The target is a cadherin domain of human Protocadherin Fat 4.

Target sequence: DQLSYEVTLSESEPVNSRFFKVQASDKDSGANGEIAYTIAEGNTGDAFGIFPDGQLYIKSELDRELQDRYVLMVVASDRAVEPLSATVNVTVILEDVNDNRPLF

Starting antibody Fv, with the heavy and light chains each numbered sequentially: VH: EVQLVESGGGLVQPGGSLRLSCAASGFTFSDKLIHWVRQAPGKGLEWVGWILASLGATDYADSVKGRFTISADTSKNTAYLQMNSLRAEDTAVYYCARLNQDPAYWGQGTLVTVSS VL: DIQMTQSPSSLSASVGDRVTITCRASQDLEGQLAWYQQKPGKAPKLLIYSASRLQSGVPSRFSGSGSGTDFTLTISSLQPEDFATYYCQQQLSLSRTFGQGTKVEIK

This is the structural model for those sequences.
């Protein structure tokens, strides 16, 4: 697994759009093959969500003027009695929808 | 309004135990990291540990591993720091906090004094 | 754990001065560095995140720069309310280690 990724999105990308999949593996045991994912930090305004399979999606409408960059810290944990966890950073960069604006 | 309020600090003898509480309001804390950070009198900030209650995951600074345990009660939106085998160097103001811009909140702190 | 070293440990300055504080990490932070301000008797306040991004409500005289292992907090024109202690904090790993702090005092 890589420790960090960068993704660029349009700020107009619709709610519920899927845009990146985080994938952790458990090479030590098939009995511990299920991995739980949480966006543990960086998710200002709960803008993003993550499905049980690691798929990130847009949960709330994005507004580049409020925040144009997120560093999402995703924690992946197995479901053992003493869980083992790994983290990955997903940087989300928002781009402007329309650049035909008049210049000043 | 988001708030974090620490409580449970006080005077305790070396080798004793104390439990601190961090009551969260204005957000559901179970899917957010809650950090404990301490500051000895006249000293800098020292990270103590975190809990992510939704995954049952914790981690600790080496200076407290084996002596401190972080837990949570999600029905009360409250995290706990159980401190055992206390030493004089554990004397500090203890903060609970959300760190980073997501968004950053710190409690007011609670003082723990470990003294004979 | 990632080690964080601040320099200087203290400095004296006058209102209007430009103040620079540095922070060095024991490994590349990939830009995941925050700066906090703490006044006596108060909890720390976030100033800068992601090395250079200003937190909402923080005056523009504060700025952050740097990459890799070396980072700088700059106060372009020191104000009376800026006399405080400043901490850097790495945000790459979940073990959120801090620098030892830099105290900015009135000259």
């Amino acid at each position: 697994d890589q420790l960090s990724y960068e993704v660029t999105l349009s700020e107009s990308e619709p709610v519920n759009s899927r845009f990146f999949k985080v994938q952790a593996s458990d090479k030590d045991s098939g009995a511990n093959g299920e991995i739980a994912y949480t966006i543990a930090e960086g998710n200002t305004g709960d803008a993003f969500g993550i499905f049980p399979d690691g798929q990130l999606y847009i949960k709330s409408e994005l507004d580049r003027e409020l925040q144009d960059r997120y560093v999402l810290m995703v924690v992946a944990s197995d479901r053992a009695v003493e869980p083992l966890s790994a983290t990955v950073n997903v940087t989300v960069i928002l781009e402007d929808v329309n650049d035909n604006r008049p210049l000043f | 309004e988001v708030q974090l309020v620490e409580s449970g600090g006080g005077l305790v003898q070396p080798g004793g135990s104390l439990r601190l509480s961090c009551a969260a309001s204005g957000f559901t804390f179970s899917d957010k990291l809650i950090h404990w950070v301490r500051q000895a009198p006249g000293k800098g900030l020292e990270w103590v540990g975190w809990i992510l209650a939704s995954l049952g995951a914790t981690d600790y600074a080496d200076s407290v591993k084996g002596r401190f345990t972080i837990s949570a009660d999600t029905s009360k939106n409250t995290a706990y720091l159980q401190m055992n085998s206390l030493r004089a160097e554990d004397t500090a103001v203890y903060y609970c906090a959300r760190l980073n811009q997501d968004p950053a909140y710190w409690g007011q702190g609670t003082l723990v004094t470990v003294s004979s | 754990d990632i080690q964080m070293t601040q320099s200087p440990s203290s400095l004296s300055a006058s209102v209007g001065d430009r103040v620079t504080i540095t922070c060095r990490a024991s490994q590349d932070l990939e830009g995941q560095l925050a700066w906090y301000q703490q006044k006596p008797g108060k909890a720390p306040k976030l100033l800068i995140y992601s090395a250079s991004r200003l937190q909402s409500g923080v005056p523009s005289r504060f700025s952050g720069s740097g990459s890799g292992t070396d980072f700088t907090l700059t106060i372009s024109s020191l104000q009376p309310e800026d006399f405080a202690t400043y901490y850097c904090q790495q945000q790459l790993s979940l073990s959120r280690t801090f620098g030892q702090g830099t105290k900015v005092e009135i000259k």

All structures and binding outcomes here are computed predictions, not measurements.

## Round 1

How is the thermodynamic favourability of binding affected by heavy L52Y, heavy L55F and light L92A?

Prediction: It goes down. The starting design remains the template, the best design so far, on which each round builds.

Heavy Y52 gains a hydrogen bond to target T38 but loses target V75, while heavy F55 adds target Y37 to the leucine's contacts. Light A92 gives up a faint contact with target M73. The added contacts bring no net benefit, and no single edit can be blamed.

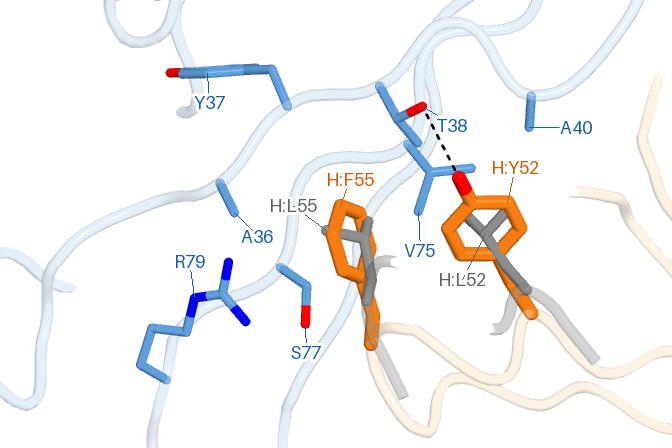
Heavy L55F and L52Y near target T38, A40 and V75, with old side chains gray, new ones orange and target residues blue. Throughout, dashed lines are the polar contacts of just the one model drawn; the text goes by what most predictions agree on, which may be fewer bonds.

## Round 2

Is this binder improved by light L92W?

Prediction: It appears so, and the edit enters the template.

In CDR-L3, the leucine only grazes target M73 and N89. Tryptophan lies against target Q2, S4, V71 and N89, and its backbone hydrogen-bonds to N89. Its broad ring probably covers a patch of strand surface that leucine cannot span. Elsewhere, heavy W50 meets target V75 and light L94 meets target E41.

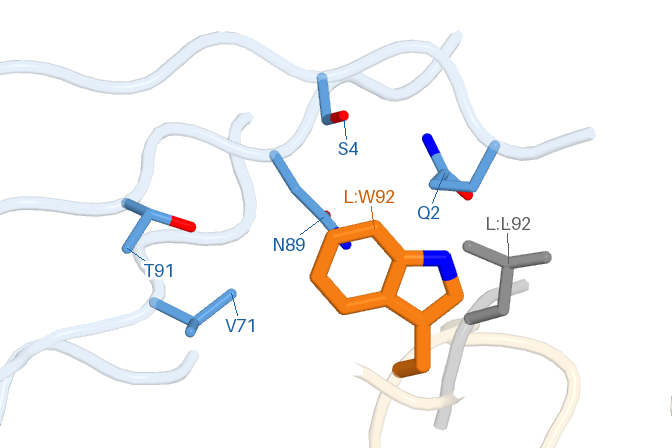
Light L92W with target Q2, S4, V71, N89 and T91.

## Round 3

In what direction, if any, would light Q91N move binding to the target?

Prediction: No direction; it stays about where it is, and the template keeps light Q91.

Both amides make only glancing contact with target M73, so shortening the side chain by one carbon seems to cost little.

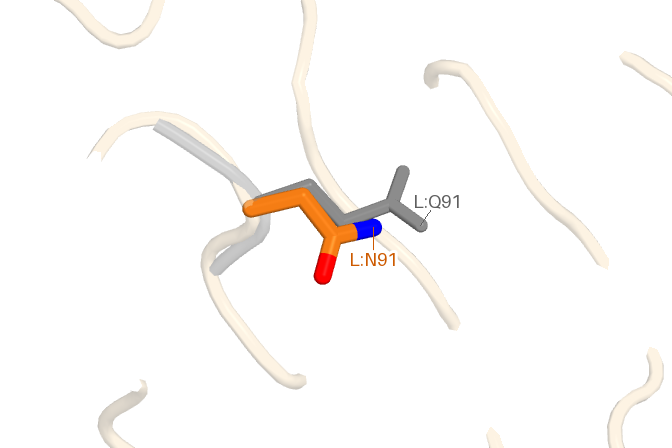
Light Q91N, with no target residue close enough to draw.

## Round 4

How is the thermodynamic favourability of binding affected by heavy L33F and light W92F?

Prediction: It goes down sharply, and neither edit is kept.

Heavy F33 retains target A40 and E41 and adds V75, which heavy W50 no longer reaches. Light F92 keeps the backbone hydrogen bond to target N89 but loses target V71. New light-chain contacts with target Q2 do not compensate. The smaller ring at light 92, extra bulk at heavy 33, or both could be responsible.

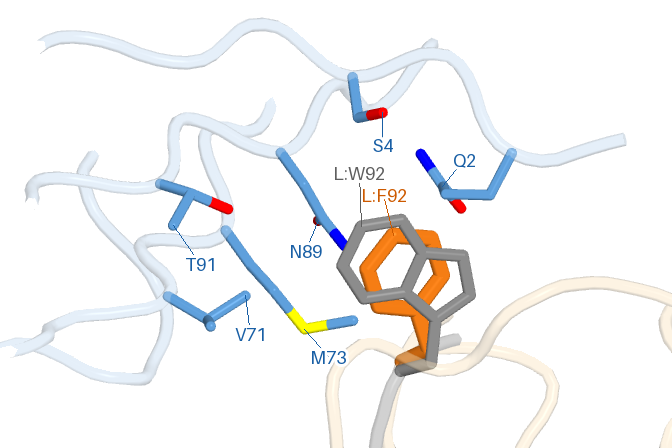
Light W92F with target Q2, S4, V71 and N89.

## Round 5

Is this binder improved by heavy D31H and light L94W?

Prediction: It appears not; binding worsens greatly, and the template stands.

Beforehand, heavy D31 brushes target T38, and light L94 rests against target E41, M73 and T87. The variant cannot be placed reliably on the target, so its contacts are unknown. Tryptophan may be too large for the leucine's space, but that is conjecture.

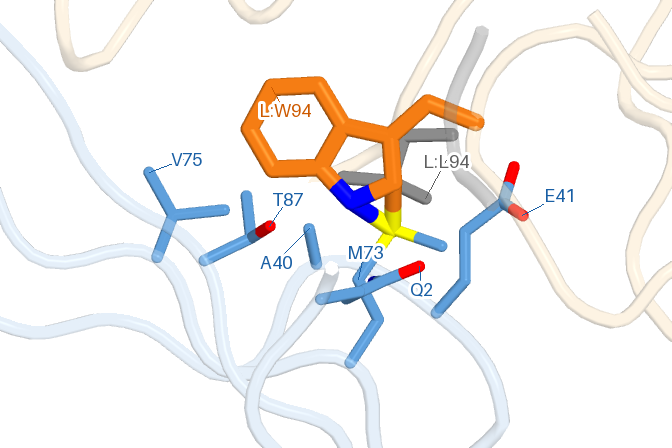
Light L94W with target E41, M73, V75 and T87.

## Round 6

In what direction, if any, would heavy L33V, heavy S54K and light E30Q move binding?

Prediction: Upward. All three edits join the template.

Light E30 sits near target E6, another negative charge. Glutamine removes that pairing while lightly contacting target S4 and T91. Heavy V33 keeps target E41 but lets go of A40, and heavy K54, like the serine, only skims target T38. Relief of charge repulsion is a plausible explanation, though the edits are not tested separately.

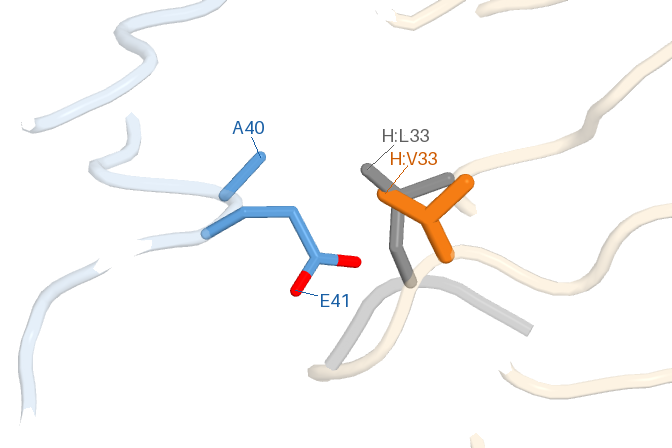
Heavy L33V with target A40 and E41.

## Round 7

How is the thermodynamic favourability of binding affected by heavy V33I and heavy L55D?

Prediction: It falls steeply, so both edits are dropped.

In the template, heavy V33 contacts target E41, and heavy L55 in CDR-H2 covers target A36, T38, V75 and S77. No dependable arrangement emerges for the variant. Burying aspartate on this uncharged patch would strip water from it without supplying an opposite charge, a likely penalty, although the isoleucine may also contribute.

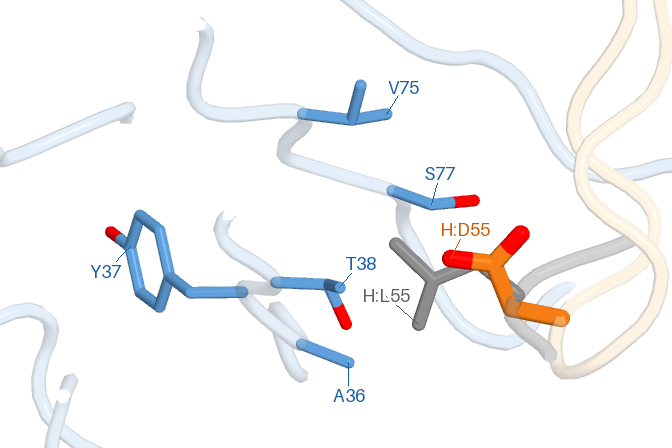
Heavy L55D, laid onto the earlier design's pose, with target A36, T38, V75 and S77.

## Round 8

Is this binder improved by light W92L?

Prediction: It appears not; binding becomes much worse. The template retains light W92.

Leucine preserves the contact with target Q2 and the backbone hydrogen bond to N89, but no longer lies against target S4, V71 or N89. Heavy W50 also loses target V75, and light R96 loses target M73. Because the hydrogen bond survives this lone reversal, tryptophan's advantage probably comes from the surface its ring covers.

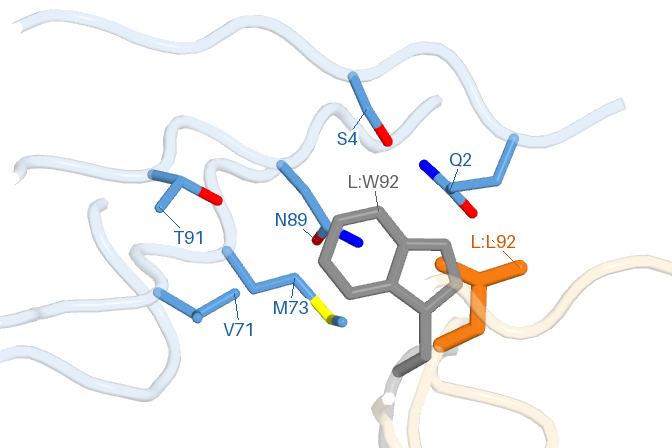
Light W92L with target Q2, S4, V71, M73 and N89.

## Round 9

In what direction, if any, would heavy N100G and light Q32L move binding?

Prediction: Upward, and both edits are carried forward.

Light L32 contacts target V71 as the glutamine does, but offers it a nonpolar partner. Heavy 100, in CDR-H3, stays at the fringe of target E41. Hydrogen bonds appear from heavy Q101 to the target V71 backbone, light Q27 to the target Q2 backbone, and light Q30 to target R69, while contacts of heavy L52 with target T38 and light R96 with target M73 fade. A better hydrophobic match, a loop freed by glycine, or both may explain the gain.

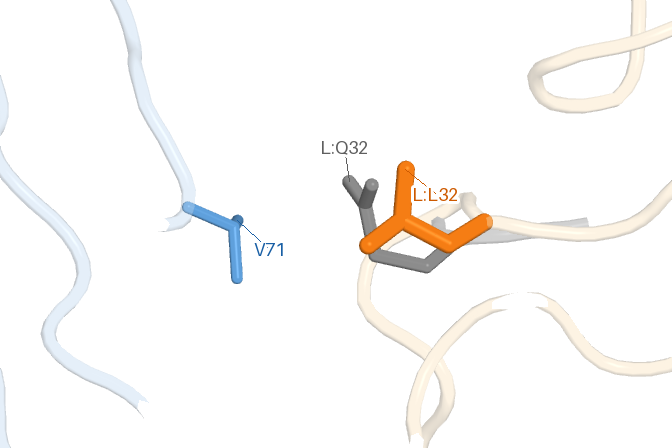
Light Q32L with target V71.

## Round 10

How is the thermodynamic favourability of binding affected by heavy G100D and light Q91N?

Prediction: It is essentially unaffected, and the template does not change.

Heavy D100 brings a negative charge near target E41, light N91 still only grazes target M73, and heavy W50 loses target T87. The like charges carry no evident cost, perhaps because water can reach them.

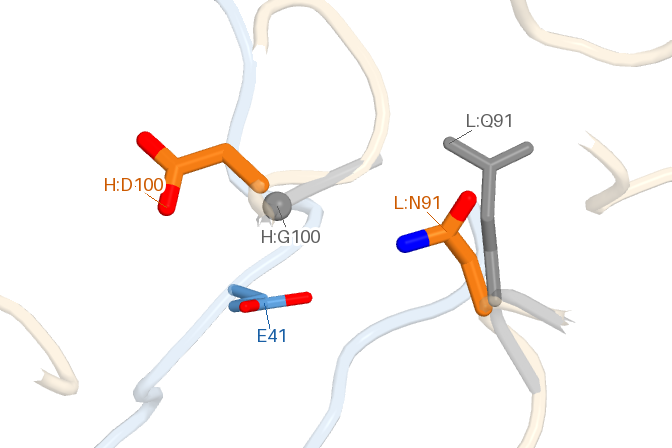
Heavy G100D and light Q91N with target E41.

## Round 11

Is this binder improved by heavy L52M, heavy G100F and light R96L?

Prediction: It appears not; binding worsens by a wide margin, and all three are discarded.

Heavy M52 trades target V75 for T38, and light L96 lacks the arginine's weak contacts with target E41 and M73. Heavy F100 presses against those two residues, while heavy Q101 switches its hydrogen bond from the target V71 backbone to E41. Light Q27 loses its bond to target Q2. The phenyl ring may rearrange CDR-H3, but any of the edits could contribute.

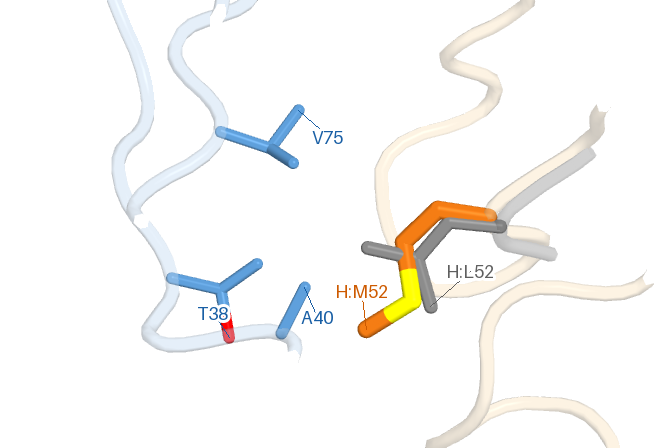
Heavy L52M with target T38, A40 and V75.

## Round 12

In what direction, if any, would heavy G100D and light W92L move binding?

Prediction: Downward, leaving the template as it is.

Heavy D100 again approaches the like charge of target E41. Light L92 holds only target Q2 and the backbone bond to N89, and light Q30 exchanges its bond to target R69 for one to S4. Since the aspartate is tolerated in round 10 and the leucine alone is costly in round 8, losing tryptophan is the likelier cause.

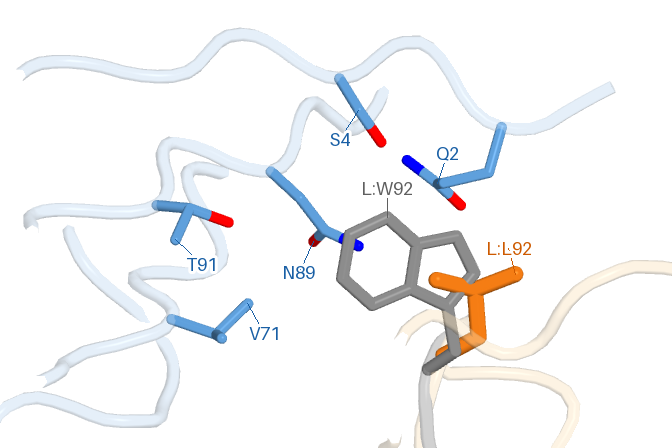
Light W92L with target Q2, S4, V71, N89 and T91.

## Round 13

How is the thermodynamic favourability of binding affected by heavy V33K, heavy G56M and light W92T?

Prediction: It goes far down, and none is adopted.

In the template, heavy V33 skims target A40 and E41, and heavy G56 skims target P83. The variant's position is too uncertain for contacts to explain the result. Threonine is presumably too small to replace the ring of light W92, though both heavy edits also add bulk near the target.

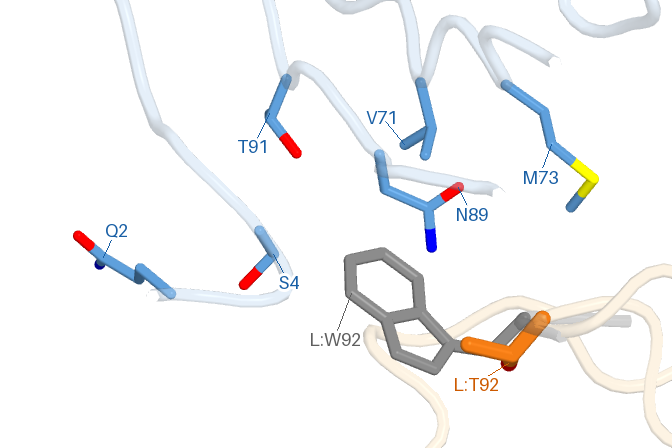
Light W92T with target Q2, S4, V71 and N89.

## Round 14

Is this binder improved by heavy W50D, heavy A57Y and light W92T?

Prediction: It appears not; binding is far weaker, and the template is retained.

The binder shifts on the target. Heavy D50 loses the tryptophan's contact with target T87, heavy Y57 settles against target S85, and light T92 keeps only target Q2 and the backbone bond to N89. Light Q27 and Q30 lose hydrogen bonds too. Removing a large ring from each chain may leave too little to hold the original orientation.

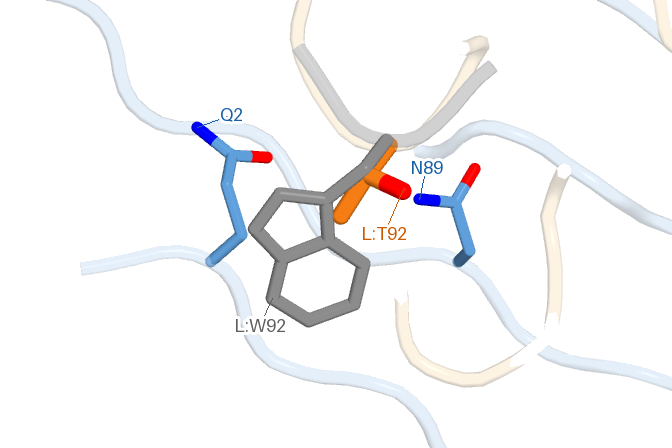
Light W92T with target Q2 and N89, the old binder laid onto the new pose.

## Round 15

In what direction, if any, would heavy D31V, light Q30H and light W92N move binding?

Prediction: Downward, so these edits are set aside.

Light H30 lacks the glutamine's hydrogen bonds to target R69 and T91. Light N92 keeps the backbone bond to target N89 but surrenders target S4 and V71, and heavy V31 merely brushes target A40. Either light-chain edit could account for the decline.

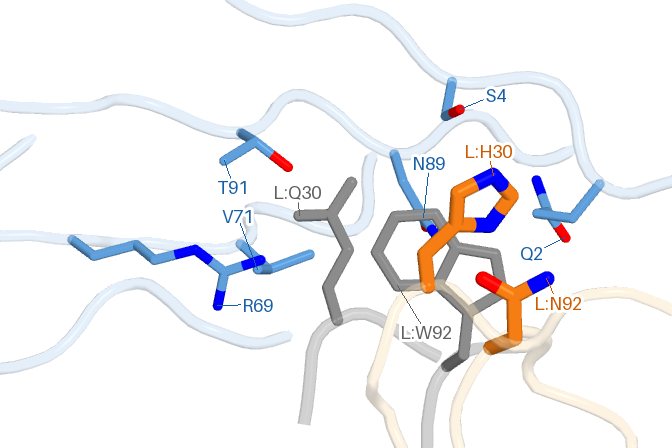
Light W92N and Q30H with target S4, R69, V71, N89 and T91.

## Round 16

How is the thermodynamic favourability of binding affected by heavy T58G, heavy G100S and light L94P?

Prediction: It is largely unaffected, and the template stays.

Heavy 58 bonds to target S85 through its backbone, which glycine preserves. Heavy S100 remains marginal to target E41, and light P94 keeps target M73 while adding T87. Heavy L55 gains a backbone bond to target S77. The existing contacts survive, and the additions bring no apparent net gain.

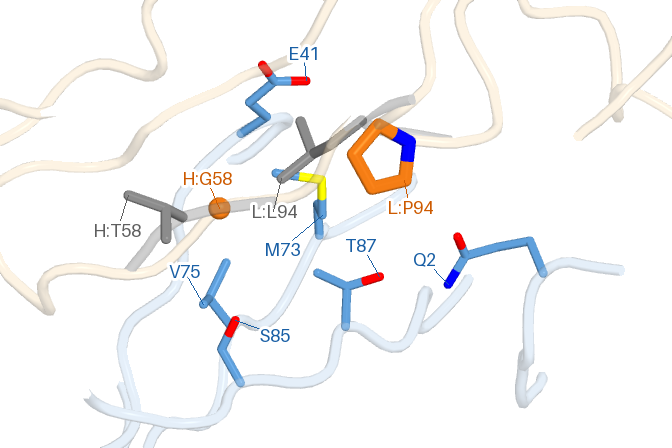
Light L94P and heavy T58G with target M73, S85 and T87.

## Round 17

Is this binder improved by light S95A?

Prediction: It appears not; little changes, and the template keeps serine.

Although light 95 belongs to CDR-L3, neither residue has lasting contact with the target, so the hydroxyl seems dispensable.

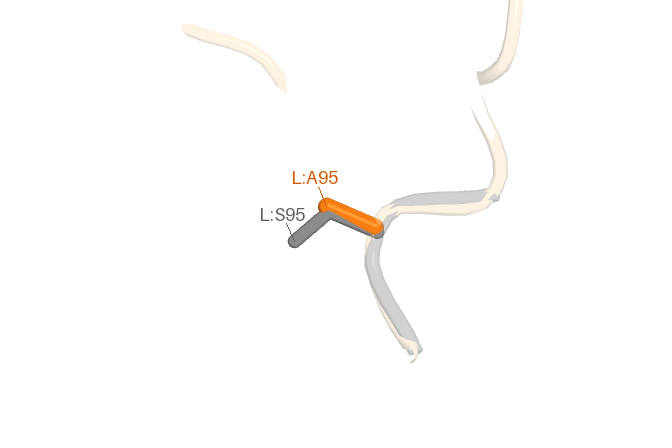
Light S95A, with no target residue near enough to show.

## Round 18

In what direction, if any, would heavy K32Y move binding?

Prediction: No direction; it stays roughly put, and the edit is not taken up.

Heavy K32 forms a salt bridge with target D46 in the starting design, but has no consistent target partner in the current template. Tyrosine finds none either, which probably explains the indifference.

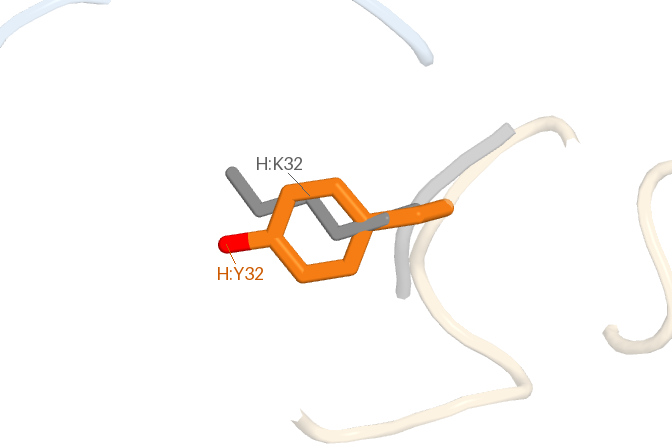
Heavy K32Y, with no target residue within drawing range.

## The resulting design

The best design is the template from round 9, predicted to bind far better than the start. It carries heavy L33V, S54K and N100G, and light E30Q, Q32L and L92W, and its interface is modelled with confidence.

Final sequence: VH: EVQLVESGGGLVQPGGSLRLSCAASGFTFSDKVIHWVRQAPGKGLEWVGWILAKLGATDYADSVKGRFTISADTSKNTAYLQMNSLRAEDTAVYYCARLGQDPAYWGQGTLVTVSS VL: DIQMTQSPSSLSASVGDRVTITCRASQDLQGLLAWYQQKPGKAPKLLIYSASRLQSGVPSRFSGSGSGTDFTLTISSLQPEDFATYYCQQQWSLSRTFGQGTKVEIK

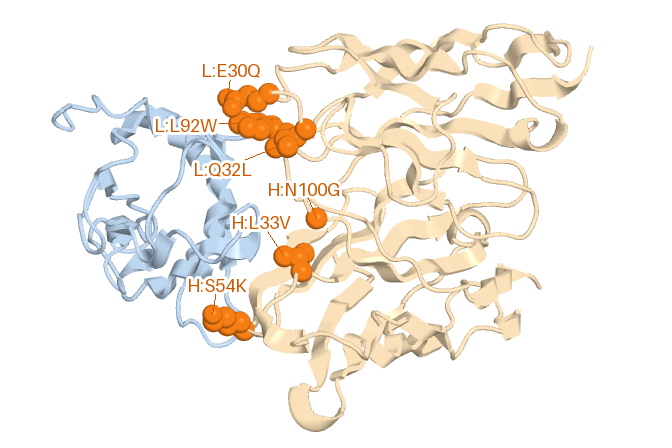
The whole final complex, with the target pale blue, the binder pale orange and side chains that differ from the start as orange spheres.

## What this target wants

The predictions most clearly favour tryptophan at light 92, spanning target Q2, S4, V71 and N89. Every variant that replaces it fares worse, though only leucine is compared in isolation. Around it, they favour nonpolar side chains, with light L32 on target V71 and light L94 on target M73. Neutral polar residues supply hydrogen bonds: light Q27 to target D1 and Q2, light S93 to target Q2, light Q30 to target R69 and T91, and heavy Q101 to the target V71 backbone.

In CDR-H2, the favoured design sets hydrophobic side chains against the target's strands: heavy W50 on target T87, heavy L52 on target V75, and heavy L55 across target A36, T38, V75 and S77. Heavy 58 adds a backbone bond to target S85. That position, heavy 32, and light 91 and 95 tolerate the replacements tried.

On the less certain evidence of combined edits, the predictions favour compact residues at heavy 33 and 100. They argue against aspartate at heavy 50 or 55, glutamate at light 30, and aromatic bulk at heavy 52, heavy 55 or light 94.